Nanobody swaps against a DUF559 protein

The target is a DUF559 domain-containing protein from Lacibacter luteus.

Target sequence: MFEGANPIVFELAKELRRNMTVAEQKLWSHLKQGIGGFKFRRQHPLKNYIADFYCHKLKFVIEADGGIHNKPEVKEYDAIREQNLNEWGYEVVRFTNEQIFKDEEKVIRRIADIIDELKNKR

Starting nanobody, numbered sequentially along the chain: EVKLVESGGGLVQPGGSLRLSCAASGSLSGFNFVGWYRQTPGKQRDLVADITSSGSTKYGDSVKGRFTISRDNTKNTVYLQMNSLKPEDTAVYYCYGLYYRRFLYWGQGTQVTVSS

Computed backbone of the complex, before any changes:
């Protein structure tokens, strides 16, 4: 009924950008300049979801998963959310906070590899 | 299954008061913030107020000083106390919330009518 109420969500997303997690800040430090000529937005609304990082040209979503996403209830919501995003044509990749802090170079290389795969399909 | 349900709307005279309630079917603690926006026919949606899980509040300029938002975690409910109501406050009021930083919910709305 109120799917058209989404314009308000952009103002809500501004609040999230002011309060990014440390893992999100670490990823953003690499993404804000773009990778391979592809720009990312942070805390971007996609229908009734907010994506941590989003590249519009590639329909590519990157997510930093903290410990709160280990709760069984949240895992179920995340699985449905990812299925819906995939059905809407988005590619989704998830990294844990541990991966981002401990294996940062591998995380960025993986993102670059996915970008290369996605741009070659276009 | 997470839902937000508004109640407390109605007809009131100018200068009157109403209290809106937004009840969460799940735990309110999972919401990063909950608030209200309002929709007047033919006009843009108007952000009214919201409150974070830590208690920080934000108000739209047109309601600041007249409306107060609060939350009761034991009842899983957010309240909007609306005082000194004006005809311009007539609208459908929708509760909305952000759940675990990624999931947006909003209710079906409650009508507030301020008229002589």
């Amino acid at each position: 009924m109120f799917e058209g109420a989404n314009p308000i969500v952009f103002e809500l997303a501004k609040e999230l950008r002011r309060n990014m997690t440390v893992a999100e800040q670490k990823l953003w430090s690499h993404l804000k300049q773009g990778i391979g000529g592809f720009k990312f937005r942070r805390q971007h609304p996609l229908k009734n979801y907010i994506a941590d990082f989003y590249c519009h040209k590639l329909k590519f979503v990157i997510e930093a998963d903290g410990g709160i996403h280990n709760k069984p209830e949240v895992k179920e919501y995340d699985a449905i959310r990812e299925q819906n995003l995939n059905e809407w044509g988005y590619e989704v990749v998830r990294f844990t906070n541990e991966q981002i802090f401990k294996d940062e170079e591998k995380v960025i290389r993986r993102i670059a590899d996915i970008i290369d795969e996605l741009k070659n399909k276009r | 299954e997470v839902k937000l349900v508004e109640s407390g709307g109605g007809l009131v005279q100018p200068g009157g008061s109403l209290r809106l309630s937004c009840a969460a079917s799940g735990s309110l603690s999972g919401f990063n913030f909950v608030g209200w926006y309002r929709q007047t026919p033919g006009k843009q949606r108007d952000l009214v107020a919201d409150i974070t899980s830590s208690g920080s509040t934000k108000y739209g300029d047109s309601v600041k000083g007249r409306f107060t938002i609060s939350r009761d975690n034991t009842k899983n409910t957010v309240y909007l106390q609306m005082n000194s109501l004006k005809p311009e406050d007539t609208a459908v009021y929708y509760c909305y919330g952000l759940y675990y930083r990624r999931f947006l919910y909003w209710g079906q709305g409650t009508q507030v009518t301020v008229s002589s």

The structures and binding outcomes described here are all predicted by computer rather than measured.

Q: What does L104V, in the binder's CDR3 loop, do?

A: Predicted affinity is higher, and the swap is kept. Like leucine, valine touches target Val9 and Ile50 and makes a backbone hydrogen bond with Asn48, but it trades packing against Asn48 for Leu12. A compact, branched side chain may fit this hydrophobic patch better. Binder Lys58 also gains a salt bridge to target Glu15.

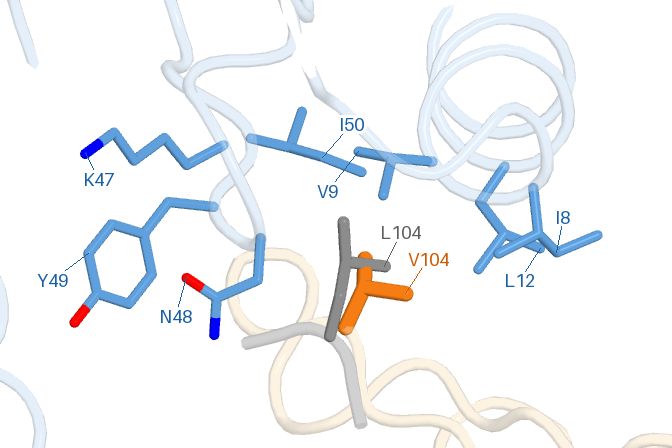
L104V, with the old side chain gray, the new one orange and target residues, including Val9, Leu12, Asn48 and Ile50, blue. These views use one predicted model apiece and draw its polar contacts as dashes; some don't hold up in repeat predictions, and the text doesn't count them.

Q: How does G30L, in CDR1, fare?

A: It ranks about level with the best design so far and is not kept. Glycine has no steady target contact, while leucine reaches target Ile68. Binder Tyr100 meanwhile leaves Ile68 for target His69 and Asp78, so one contact may simply replace another.

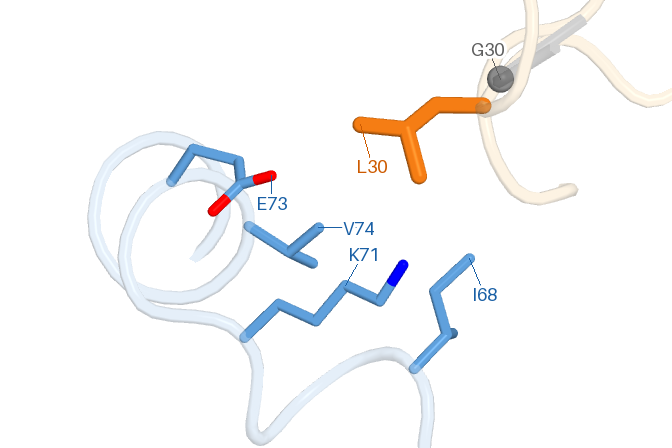
G30L with target Ile68, Glu73 and Val74.

Q: What happens with F103E in CDR3?

A: The swap is predicted to strengthen binding and is carried forward. Phenylalanine lies against target Tyr49, Tyr77 and Arg81. Glutamate gives up Arg81, stays against both tyrosines and adds hydrogen bonds to Asn48 and Tyr77. This site seems to reward a polar partner.

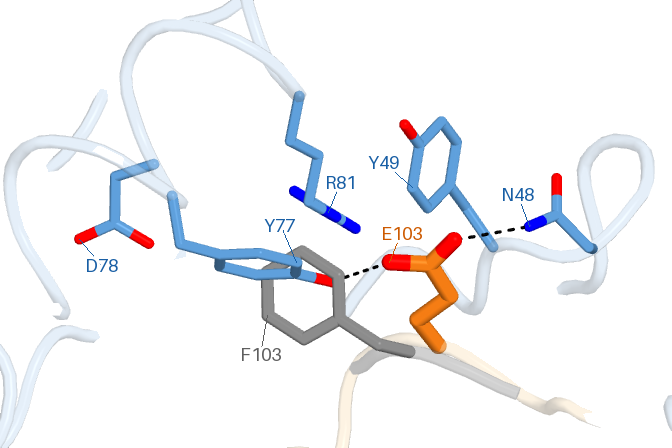
F103E with target Asn48, Tyr49, Tyr77 and Arg81.

Q: What does G30L do on the L104V/F103E background?

A: It ranks lower, so glycine stays. Leucine again adds contact with target Ile68, while binder Arg102 loses a hydrogen bond to target His69. On neither background does reaching Ile68 from here pay off.

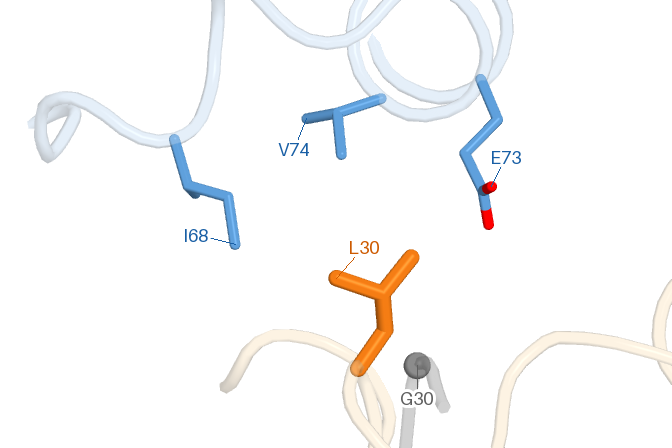
G30L beside target Ile68, Glu73 and Val74.

Q: What is the effect of L98A in CDR3?

A: Predicted affinity is far lower. Leucine rests against target Leu16, whereas alanine only grazes Leu12. The short methyl group probably leaves this hydrophobic face of the target's helix poorly covered.

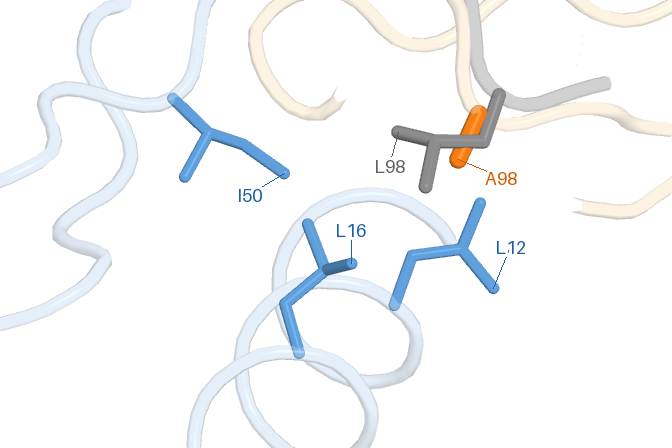
L98A with target Leu12, Leu16 and Ile50.

Q: How does V104H compare with the best design so far?

A: It ranks much lower. Histidine keeps the backbone bond to target Asn48 and still meets Val9 and Ile50, but both it and binder Tyr96 lose touch with target Leu12. A bulkier, polar ring probably suits this greasy patch poorly.

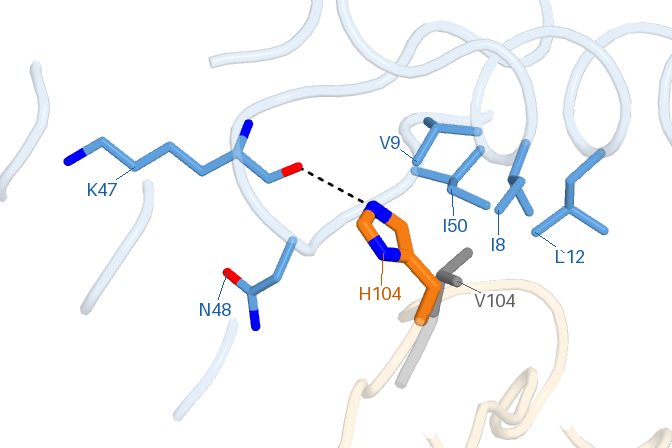
V104H with target Val9, Leu12, Asn48 and Ile50.

Q: What does K58R, in CDR2, change?

A: Predicted affinity is essentially unchanged, and lysine stays. Both side chains are positive and form a salt bridge with target Glu15, so either appears to serve.

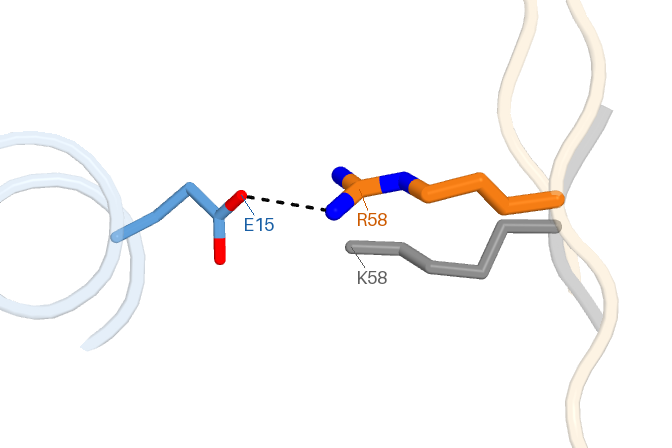
K58R beside target Glu15.

Q: What follows from R102Y in CDR3?

A: It is predicted to weaken binding. Arginine forms salt bridges with target Asp52, Glu63 and Asp65, despite the like charges of Arg81 and Arg94 nearby. Tyrosine keeps the backbone pairing with Ile50 and hydrogen bonds to both aspartates, but it is neutral. This acidic cluster likely wants a positive charge.

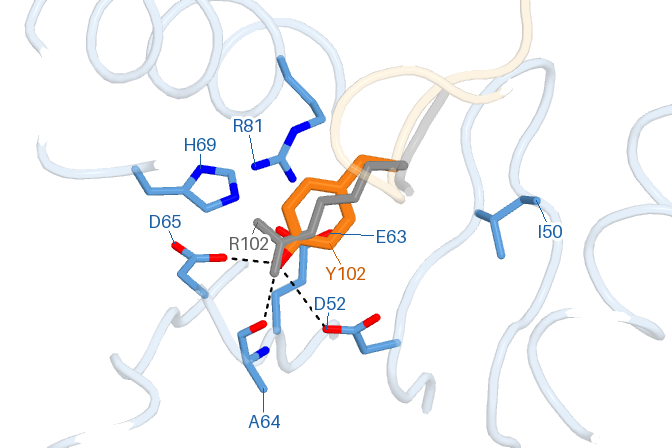
R102Y with target Ile50, Asp52, Glu63 and Asp65.

Q: How does G97L, in CDR3, turn out?

A: The variant ranks lower. Glycine just brushes target Leu12, and leucine finds no steady partner. Binder Arg102 also loses its hydrogen bond to target His69. The added bulk may disturb the loop, though the contacts do not establish this.

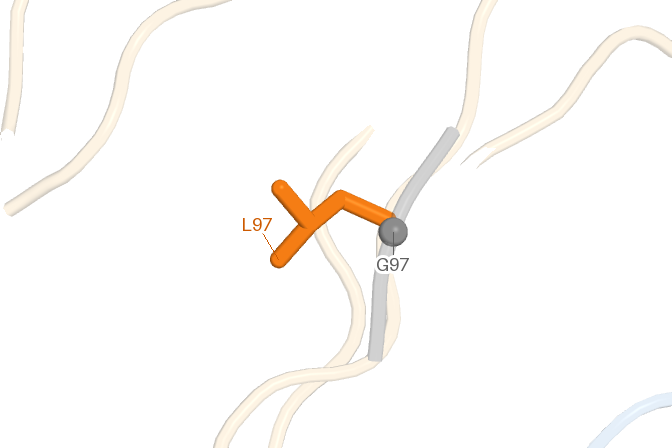
G97L, with no target residue close enough to draw.

Q: What about F33Y in CDR1?

A: The ranking hardly moves, and the swap is set aside. Phenylalanine leans on target Leu12, while tyrosine only skims Asn19. Binder Leu98 picks up Leu12, which may offset the loss.

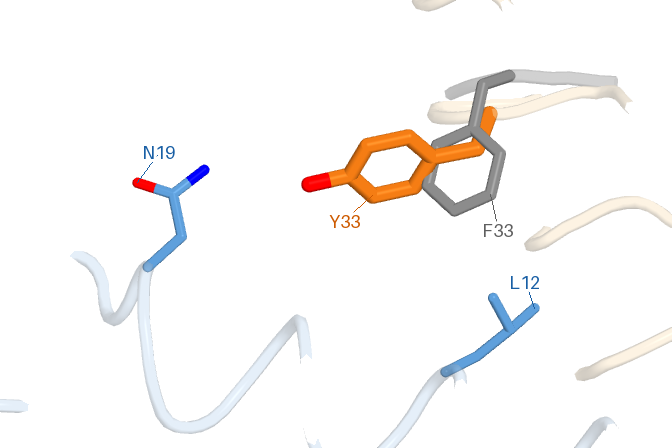
F33Y with target Leu12 and Asn19.

Q: What does R102W do?

A: Predicted affinity is much lower. Tryptophan keeps the backbone pairing with target Ile50 and a hydrogen bond to Asp52, but loses arginine's salt bridges and its hydrogen bonds to His69 and the Ala64 backbone. Like tyrosine it lacks charge, and it replaces less of the polar network, which may explain the larger drop.

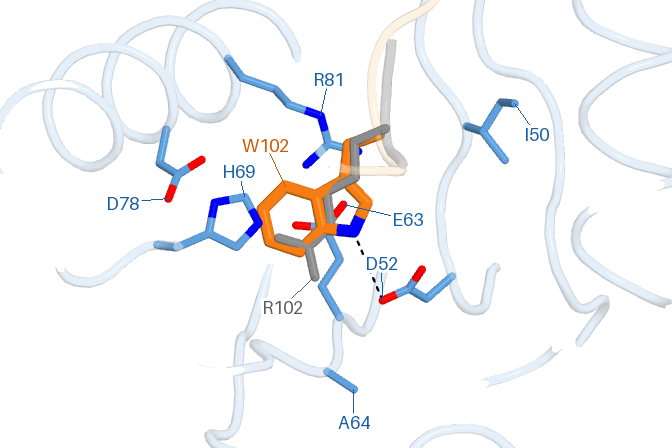
R102W with target Ile50, Asp52, Glu63 and His69.

Q: How does E103S fare?

A: It ranks about the same, so glutamate stays. Serine loses the side-chain contacts with target Asn48 but still touches Tyr49 and hydrogen bonds to Tyr77. That bond may matter more here than a negative charge.

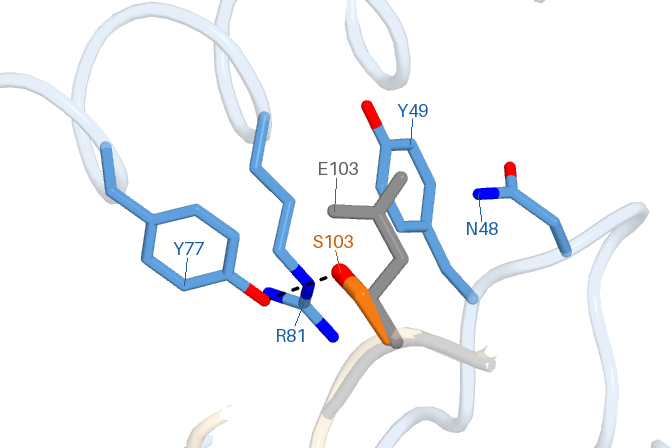
E103S with target Asn48, Tyr49 and Tyr77.

Q: What is the result of F33D?

A: Predicted affinity holds roughly steady, and the swap is not adopted. Aspartate makes only glancing contact with target Leu12, where phenylalanine sits against it. The ring seems dispensable.

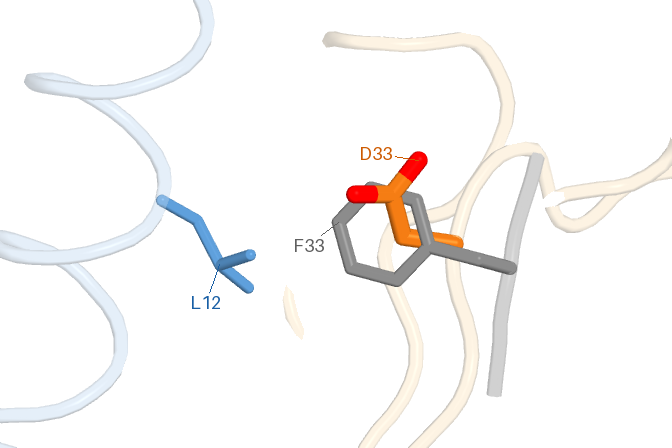
F33D beside target Leu12.

Q: And what does F33I do?

A: It ranks higher and joins L104V/F103E in the best design so far. Isoleucine replaces the ring's packing against target Leu12 with faint contact to Leu12 and Glu15, while binder framework residue Leu47 gains target Glu11. These small changes do not clearly explain the gain.

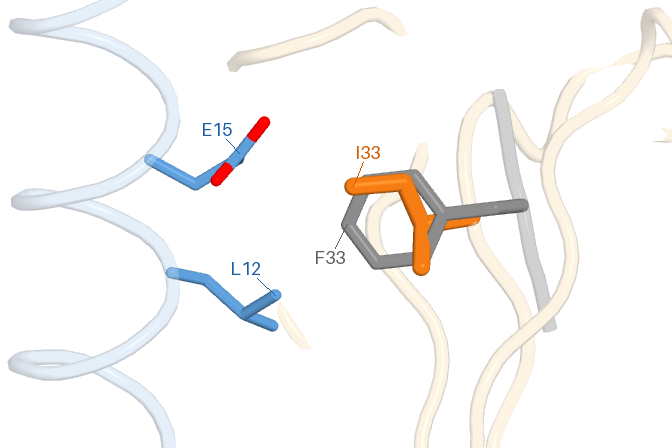
F33I with target Leu12 and Glu15.

Q: What happens with Y100I in CDR3?

A: Predicted binding is about as strong as before, and tyrosine is retained. Tyrosine spans target Ile68, Val74 and Tyr77, whereas isoleucine meets only Tyr77. The wider reach apparently adds little, though a new contact between binder Arg101 and target Thr21 may compensate.

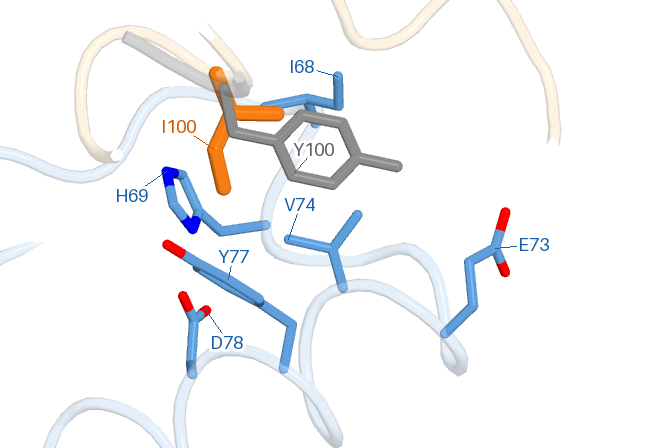
Y100I with target Ile68, Val74 and Tyr77.

Q: How does E103L compare?

A: Predicted affinity is lower. Leucine still touches target Asn48 and Tyr49, but loses glutamate's hydrogen bonds and its contact with Tyr77. Glutamate and serine both bond to Tyr77 while leucine and phenylalanine do not, which suggests that this bond is what the position needs.

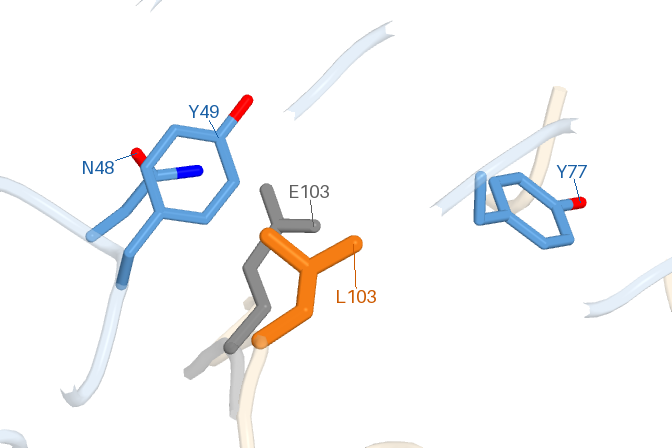
E103L with target Asn48, Tyr49 and Tyr77.

Q: What comes of Y99S in CDR3?

A: The swap is predicted to weaken binding greatly. Tyrosine lies against target Tyr77, which serine scarcely reaches. The binder shifts position: its Arg102 now meets target Leu16 and Glu24, and its Arg101 pairs with target Asp78. The aromatic ring probably helps hold the loop in place.

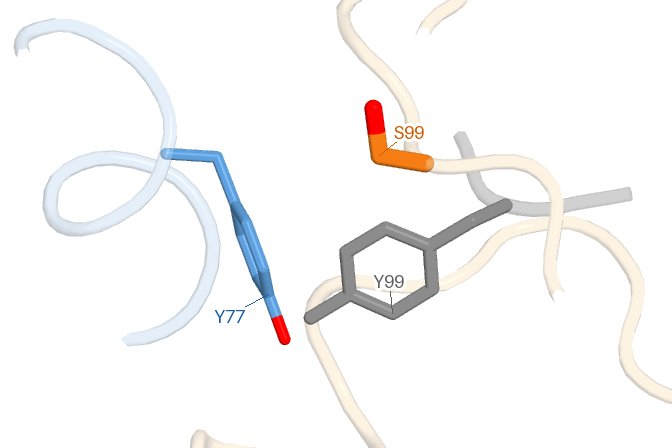
Y99S beside target Tyr77.

Q: What is the effect of V104F?

A: The variant ranks far lower. Phenylalanine keeps valine's contacts with target Val9, Leu12 and Ile50 and the backbone bond to Asn48. However, binder Arg101 and Arg102 lose hydrogen bonds to target Asn19 and His69, respectively. Since leucine and histidine also trail valine, larger side chains probably crowd this site.

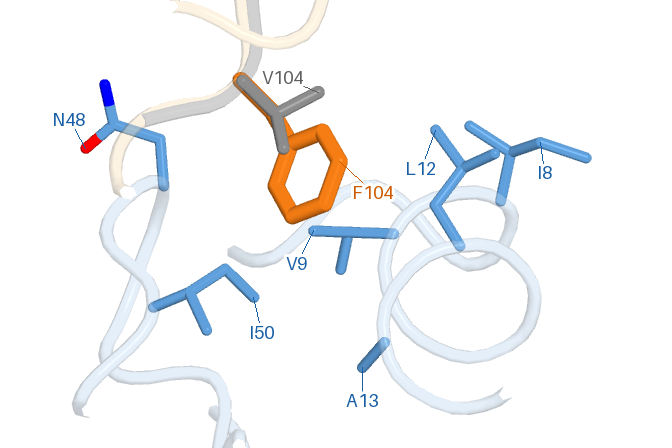
V104F with target Val9, Leu12, Asn48 and Ile50.

The best design overall is F33I/F103E/L104V, which ranks far higher than the start and has a confidently predicted interface.

Final sequence: EVKLVESGGGLVQPGGSLRLSCAASGSLSGFNIVGWYRQTPGKQRDLVADITSSGSTKYGDSVKGRFTISRDNTKNTVYLQMNSLKPEDTAVYYCYGLYYRREVYWGQGTQVTVSS

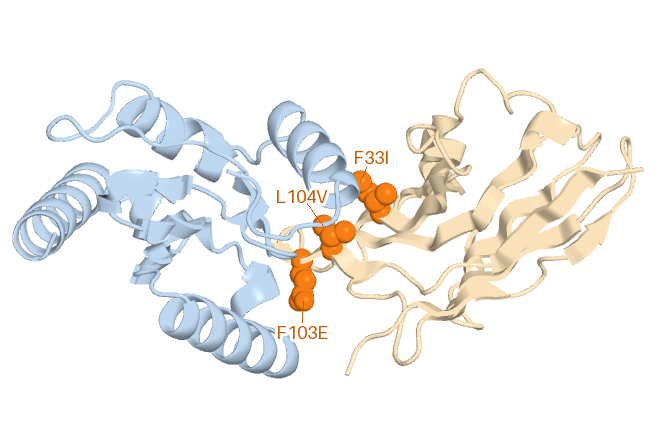
The final complex, with the target pale blue, the binder pale orange and the side chains of F33I/F103E/L104V as orange spheres.

Against this target, the predictions favor an interface carried mainly by CDR3. Binder position 102 wants arginine, facing target Asp52, Glu63 and Asp65. Position 104 wants a compact hydrophobic side chain, valine, among target Val9, Leu12 and Ile50, and position 98 wants leucine's reach to target Leu16. Target Tyr77 is best met by tyrosine at binder position 99 and a hydrogen-bonding residue, glutamate or serine, at 103. Binder Arg101 forms a salt bridge with target Glu24, though no variant tests its importance.

The predictions are more tolerant at binder position 58, which takes lysine or arginine, and at 100, which takes tyrosine or isoleucine. Position 33 accepts varied chemistry, with isoleucine ranking highest. They advise against neutral aromatics at 102, rings at 104, purely hydrophobic side chains at 103, shrinking 98 or 99, and leucine in place of the binder's Gly30 or Gly97.